Minibinder edits against a RelE/ParE family toxin

The binder covered an exposed strand of the target, the loop after it, a neighbouring helical face and part of the C-terminal helix. The target was a RelE/ParE family toxin from a type II toxin-antitoxin system of Alphaproteobacteria, and the binder was a 63-residue minibinder. All structures and binding outcomes here were predicted, not measured.

Target sequence: MPEPELAFQVAFFATPNGNKPAWEFLKLLDKEDRSRVGFDLKRVQIGFPVGMPLCRPFGDGLYELRCSLPSKREARLLFFVFEDTLIIVSGFIKKTQKTPEQELQKARERKKEFLSNTSKE

Starting binder sequence: RRRRRRRWRFRALRELPNGRKIAEFESDSGFKVMVVFQPGVSEETIRSQRSSMAKFLALLFDD

Predicted complex (target, then binder):
Amino acid sequence: MPEPELAFQVAFFATPNGNKPAWEFLKLLDKEDRSRVGFDLKRVQIGFPVGMPLCRPFGDGLYELRCSLPSKREARLLFFVFEDTLIIVSGFIKKTQKTPEQELQKARERKKEFLSNTSKE
Amino acid sequence: RRRRRRRWRFRALRELPNGRKIAEFESDSGFKVMVVFQPGVSEETIRSQRSSMAKFLALLFDD
């Protein structure tokens, strides 16, 4: 074995037309902010399950990675877990205290679509 | 002014039984990241993006 199994792996979700919502969000960040998110993604991948303040569970199998950026903005990446993989389905800048319902709904739909196909297999 | 990141390499494109495809990438340090594509995305489309995806991962996971 080249290395012991990591507890989890990270995957970016791509939509049926090939777009990658969280990936595209990250491409819009400046270098310093993007590097912080990459660092936090590595932290959550290595340490999952990990709790607040880094990772927030929503209780329905959806999680939120919480990144405080050098630009003083707050980034959020929503993900769900399938087997040994954290599947990142969206990313956004938090504008208010509440996670935007639109982003939660999109993430839930992507999770449901993914799991419904996989569970029938 | 643009600095080189650790190299990230496209390792494999795997197809799952349900038709999804997984593009696997790995850094020089052994860190792995995947992109999971839905069944409708062609292998040709995914492979055409492999260099740009690897370059972005190098930027995202700058050590």

Residues belong to the binder unless marked as the target's. At the start, Met34 and Val36, in the third strand, paired their backbones with target Val10, Phe12 and Ala14. The binder's helix laid Met53, Phe56 and Leu57 against target Trp23, with Leu60 reaching target Phe12 and Leu26. Each step was built on, and compared with, the best design so far.

Step 1 combined p.Phe31Met, p.Phe56Leu, p.Leu59Ala and p.Asp63Glu: by prediction, probably a far worse binder. In the helix, Phe56 had spanned target Trp23, Leu26, Lys27 and Arg34, whereas the smaller leucine reached only target Trp23 and Lys27. In the third strand, Met31 lost contact with target Gln45. Positions 59 and 63 had hardly been engaged, so the missing aromatic rings were the likelier cause. The starting design was retained.

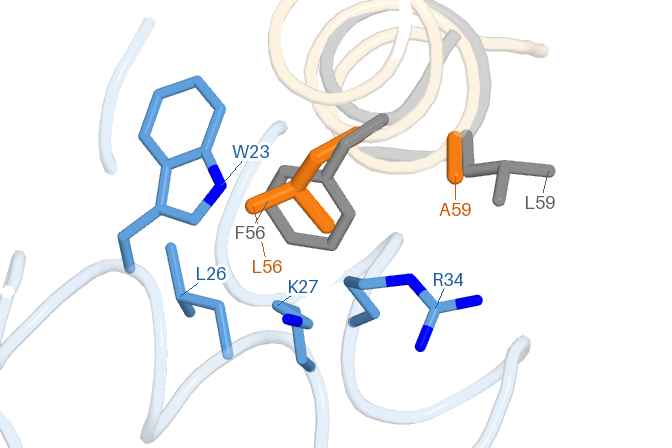
Edits p.Phe56Leu and p.Leu59Ala near target Trp23, Leu26, Lys27 and Arg34, with old side chains gray, new ones orange and target residues blue. These views use one predicted model apiece and draw its polar contacts as dashes; the discussion ignores those that don't recur across predictions.

In step 2, the binder changes p.Asn18Asp, p.Ser29Arg, p.Phe56Leu and p.Asp62Leu greatly decreased predicted affinity. The loop edits at 18, 29 and 62 involved glancing contacts at most. Leu56 again fell short of target Leu26 and Arg34, which suggested that this patch needed the breadth of a ring. None of the edits was kept.

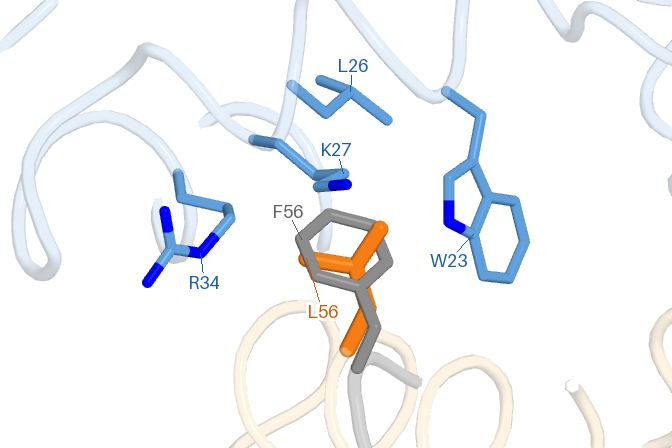
Edit p.Phe56Leu with target Trp23, Leu26, Lys27 and Arg34.

The step 3 edits, p.Phe31Tyr, p.Met34Lys, p.Val36Ile and p.Gln38Met, boosted predicted affinity. Tyr31 kept a ring against target Lys42 and added a hydrogen bond to target Gln45. Lys34 traded some packing for a hydrogen bond to target Gln9, and the larger Ile36 reached target Ala11 and Ile87. Just past the strand, Met38 extended to target Glu113, Phe114 and Asn117, a surface plausibly suited to a flexible, nonpolar side chain. No single edit could be credited, and all four were carried forward.

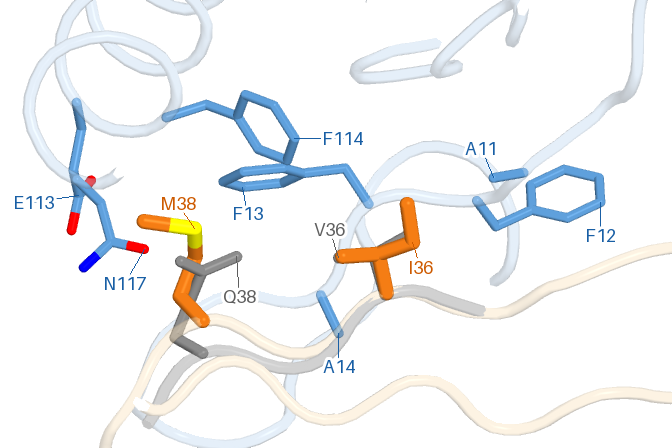
Edits p.Gln38Met and p.Val36Ile with target Ala11 to Ala14, Glu113, Phe114 and Asn117.

The expected effect on affinity of p.Val35Phe, p.Pro39Tyr and p.Leu59Lys, in step 4, was detrimental. On the strand, Phe35 gained contact with target Phe12, but Met53 came away from target Trp23, perhaps crowded out by the new ring. In the loop, Tyr39 gave up proline's contact with target Asn117. Lys59 only grazed target Arg34, a like charge. The edits were dropped.

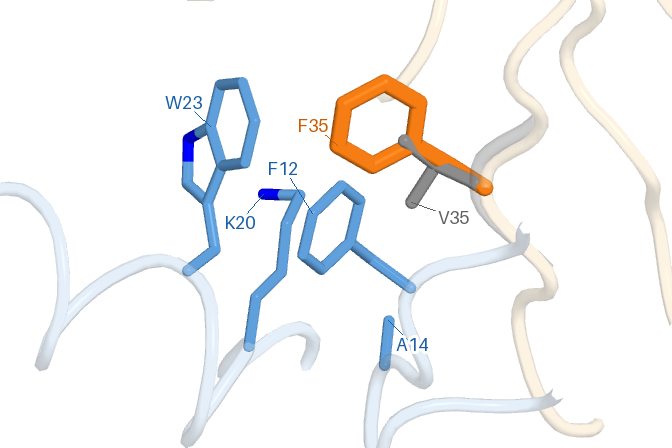
Edit p.Val35Phe with target Phe12, Ala14, Lys20 and Trp23.

Step 5 combined p.Arg20Val, p.Val35Ile and p.Phe37Tyr: by prediction, probably a neutral change. Ile35 still lay against target Lys20 and Trp23, and Tyr37 against target Ala14, as might be expected of conservative replacements. In the second strand, Val20 lost arginine's hydrogen bonds to target Phe114 and Asn117, so these were apparently dispensable or offset. The step 3 design remained the best so far.

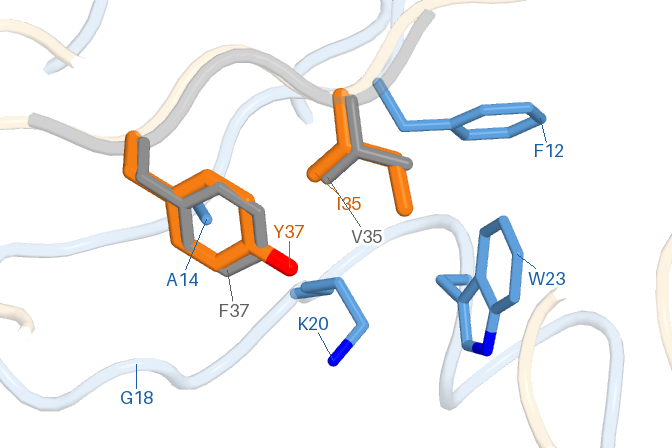
Edits p.Val35Ile and p.Phe37Tyr with target Phe12, Ala14, Gly18, Lys20 and Trp23.

In step 6, the changes p.Lys34Thr, p.Phe37Asp, p.Met53Val and p.Leu57Val sharply decreased predicted affinity. The binder could not be placed reliably, leaving its new contacts unknown. Met53 and Leu57 had both rested on target Trp23, and valine is shorter and less suited to a helix. Asp37 also put a charge where a ring had covered target Ala14. Any of these may have contributed, and nothing was kept.

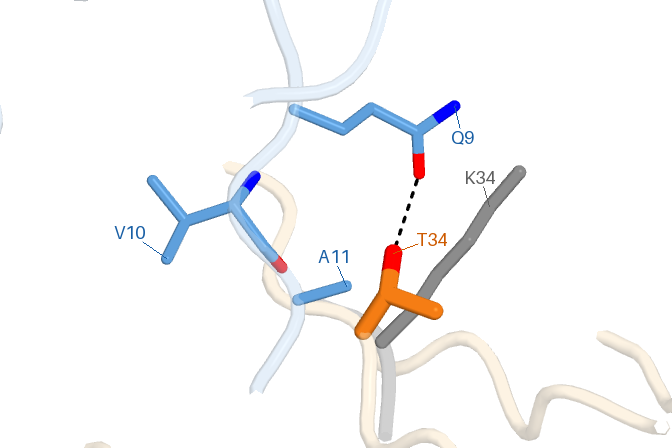
Edit p.Lys34Thr with target Gln9, Val10 and Ala11.

The step 7 edits, p.Met38Ile, p.Gln49His and p.Asp63Asn, severely compromised modelled affinity. In the helix, His49 lost glutamine's hydrogen bond to target Lys20. Ile38 kept most of methionine's contacts, exchanging target Asn117 for target Thr15, and Asn63 met target Lys31. The lost bond or the branching of isoleucine near the backbone may have mattered, though the contacts did not clearly explain so large a drop. The edits were discarded.

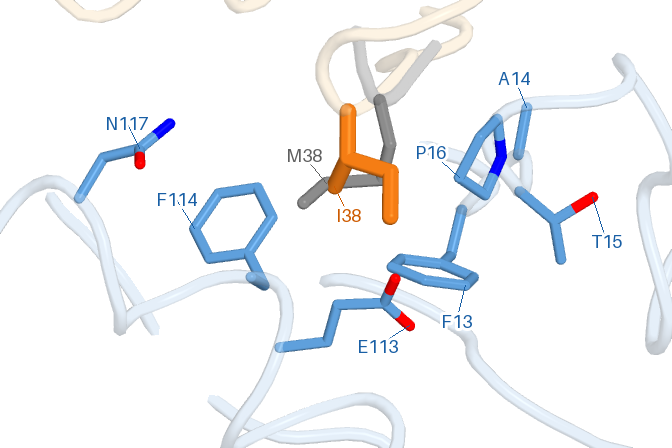
Edit p.Met38Ile with target Phe13 to Pro16, Glu113, Phe114 and Asn117.

The predicted effect on affinity of p.Tyr31Phe, p.Leu57His and p.Leu60Pro, in step 8, was strongly detrimental. No dependable arrangement of the complex emerged. Phe31 merely restored the starting residue, which left the helix edits as the main suspects. Proline tends to break helices, and here it replaced a leucine seated among target Phe12, Leu26, Arg34 and Gly38, while histidine made position 57 more polar. The step 3 design stood.

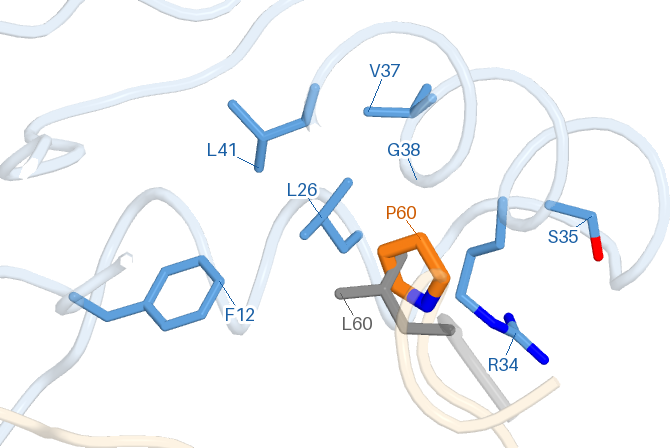
Edit p.Leu60Pro with target Phe12, Leu26, Arg34, Gly38 and Leu41.

Step 9 combined p.Val33Lys, p.Gln49Leu, p.Phe56Val and p.Asp62Arg: by prediction, probably a much worse binder. The placement was too uncertain to read contacts from. Lys33 brought a charge to a strand position that had touched target Phe12, Leu49 had no polar group for target Lys20, and Val56 lacked the ring. Each was a plausible cost, and none was carried forward.

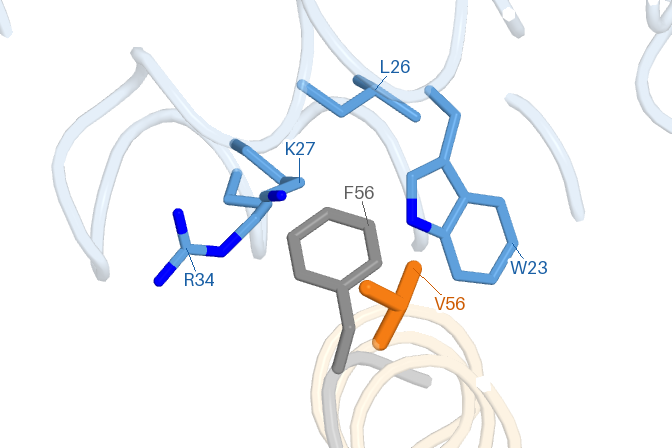
Edit p.Phe56Val with target Trp23, Leu26, Lys27 and Arg34.

In step 10, the changes p.Asn18Ser, p.Leu59Glu and p.Asp62Pro increased predicted affinity. In the helix, Leu59 had only brushed target Arg34, whereas the negatively charged Glu59 formed a salt bridge with it. Loop residue 18 moved its hydrogen bonding from target Asn117 to target Glu121, and Pro62 settled against target Ser35. The gain probably came from a better-matched rim, although the edits were not separated. This became the best design so far.

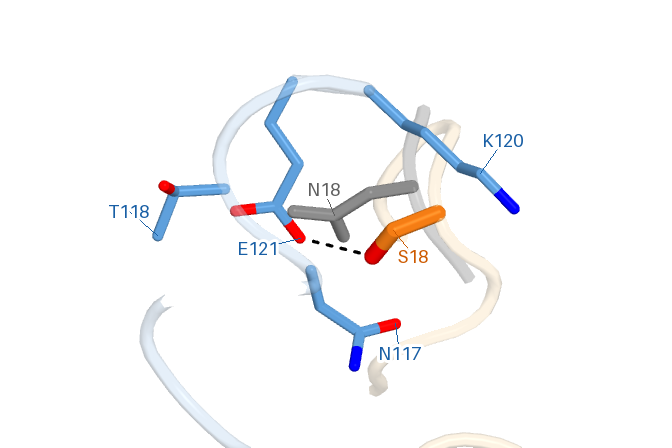
Edit p.Asn18Ser with target Asn117, Thr118, Lys120 and Glu121.

The step 11 edits, p.Arg6Ala, p.Phe37Leu and p.Leu57Phe, heavily compromised predicted affinity. Phe57 contacted target Phe12 instead of target Trp23, and Val35 lost target Lys20 and Trp23. Leu37 no longer reached target Gly18, while Arg6 had scarcely been involved. A bulky ring at 57 may have disturbed the fit around the target's tryptophan. The edits were dropped.

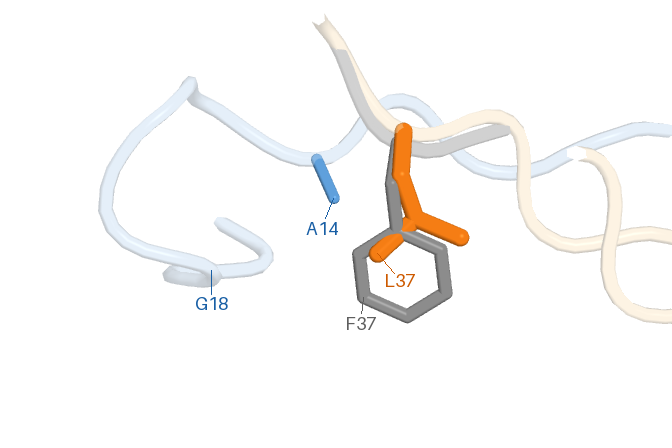
Edit p.Phe37Leu with target Ala14 and Gly18.

The expected effect on affinity of p.Pro17Trp, p.Met53Asp and p.Phe56Leu, in step 12, was strongly detrimental. From its loop, Trp17 gained packing on target Phe82, Phe114, Asn117 and Thr118, and Asp53 formed a salt bridge with target Lys20. However, Leu56 once more missed target Leu26, Asp53 set a charge against target Trp23, and Leu16 and Ser18 left target Glu121. These costs presumably outweighed the new contacts, and the step 10 design was retained.

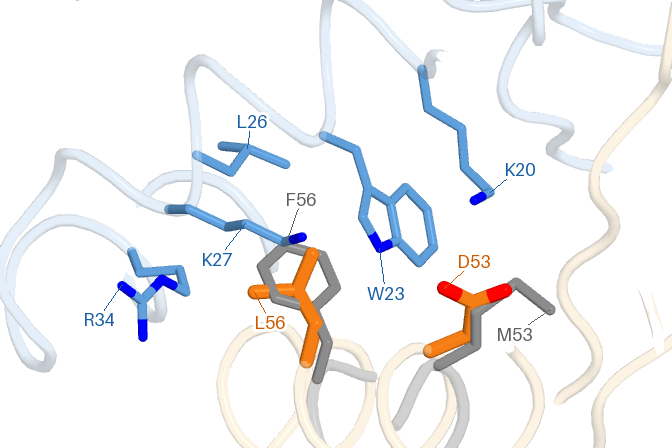
Edits p.Phe56Leu and p.Met53Asp with target Lys20, Trp23, Leu26, Lys27 and Arg34.

Step 13 combined p.Pro17Ala, p.Ser29Thr, p.Met38Leu and p.Glu59Thr: by prediction, probably a neutral change. Thr59 replaced the salt bridge to target Arg34 with a hydrogen bond, and Thr29 added a hydrogen bond to target Glu3. Leu38 lost target Thr15 and Asn117 but held its other contacts, which suggested that losing target Asn117 had not alone caused the drop in step 7. The edits were not adopted.

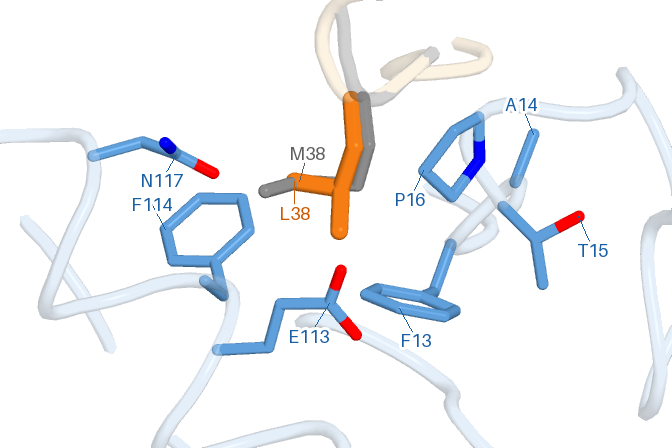
Edit p.Met38Leu with target Phe13 to Pro16, Glu113, Phe114 and Asn117.

In step 14, the changes p.Arg2Leu, p.Ser18Ile and p.Leu57Val greatly decreased computed affinity. Position 2 had no lasting contact either way. Ile18 still touched target Glu121 but lost the hydrogen bond, and Arg6 came near the like charge of target Lys42. Val57 stayed on target Trp23, though it may have fitted the site or the helix less well. The contacts explained the loss only partly, and nothing was kept.

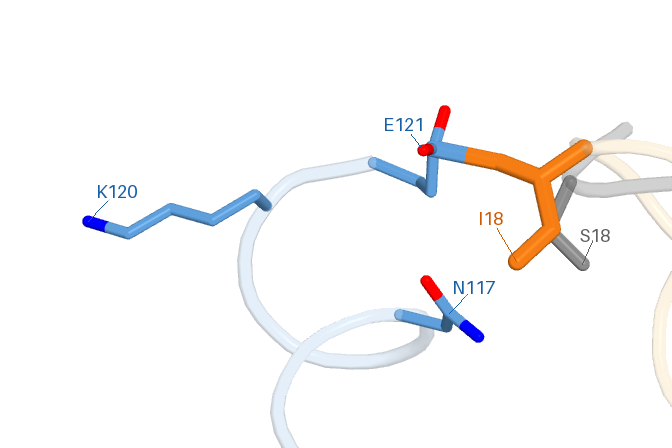
Edit p.Ser18Ile with target Asn117, Lys120 and Glu121.

The step 15 edits, p.Arg2Pro, p.Arg6His, p.Lys34Arg and p.Pro62Asn, spared predicted affinity. Arg34 lost lysine's contacts with target Gln9 and Ala11 but preserved the strand pairing, so the backbone seemed to matter more there than the side chain. Asn62 loosened from target Ser35, while Phe61 regained target Leu41. The best design so far was unchanged.

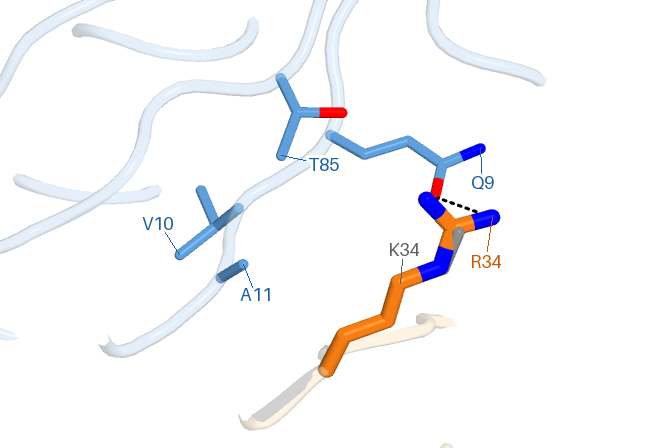
Edit p.Lys34Arg with target Gln9, Val10, Ala11 and Thr85.

The predicted effect on affinity of p.Arg6Leu, p.Lys32Arg and p.Phe61Asp, in step 16, was detrimental. Just beyond the helix, Phe61 had covered target Gly38 and Lys42, but Asp61 made no stable contact. Glycine leaves room on a helix surface that a ring can fill, and losing that cover was the likeliest cause, since positions 6 and 32 had been marginal. The edits were discarded.

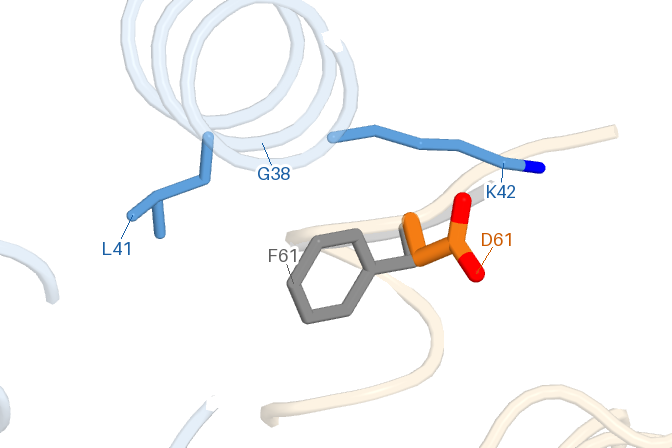
Edit p.Phe61Asp with target Gly38, Leu41 and Lys42.

Step 17 combined p.Gly40Ala, p.Val41Leu and p.Asp63Tyr: by prediction, probably a far worse binder. Residue 41 shifted from target Pro16 to target Gly18, and Tyr63 found no steady partner. The unedited Met38 lost both its backbone bond to target Ala14 and its packing on target Phe114. Larger residues at 40 and 41 may have reshaped the loop and pulled on the end of the paired strand. The edits were dropped.

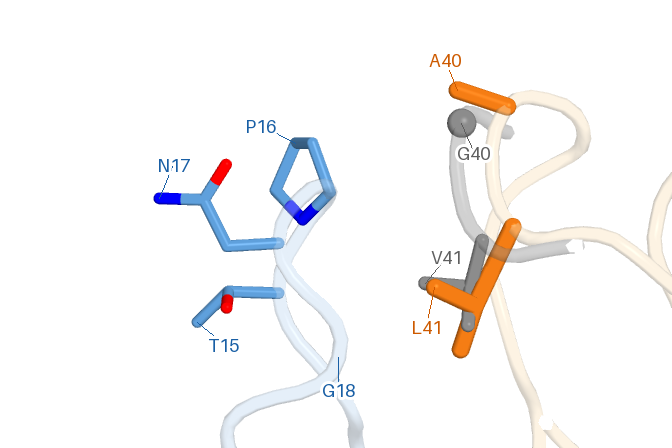
Edits p.Val41Leu and p.Gly40Ala with target Thr15, Pro16, Asn17 and Gly18.

The best design overall was that of step 10, which ranked above the start and had a confidently predicted interface. It carried p.Asn18Ser, p.Phe31Tyr, p.Met34Lys, p.Val36Ile, p.Gln38Met, p.Leu59Glu and p.Asp62Pro.

Final binder sequence: RRRRRRRWRFRALRELPSGRKIAEFESDSGYKVKVIFMPGVSEETIRSQRSSMAKFLAELFPD

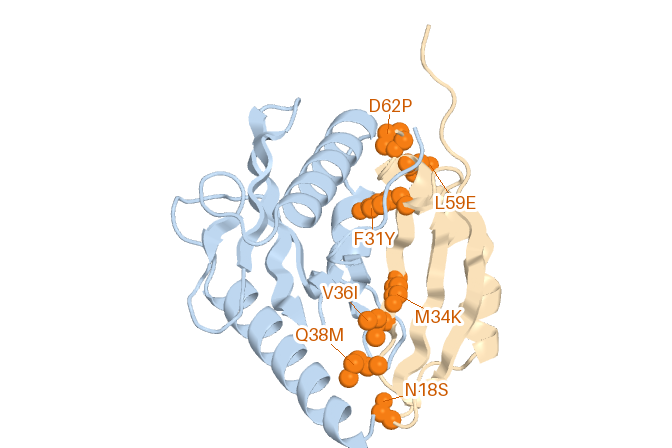
The final complex, with the target pale blue, the binder pale orange and side chains that differ from the start as orange spheres.

Because edits came in groups, the preferences of single positions remained inferences. The predictions favored a binder whose backbone at 34, 36 and 38 paired with the target's strand, with isoleucine at 36 and methionine or leucine at 38 reaching target Phe114. They also favored a closely fitted nonpolar cluster around target Phe12, Trp23 and Leu26, made of Val33, valine or isoleucine at 35, Met53, Phe56, Leu57 and Leu60. Around this core, the preferred designs had aromatic rings at 31, 37 and 61 and polar partners at the rim: Gln49 for target Lys20, Ser18 for target Glu121, and glutamate or threonine at 59 for target Arg34. The predictions weighed against shrinking Phe56, replacing Leu57, putting charges into the nonpolar patches or proline into the helix, and enlarging the loop residues at 40 and 41.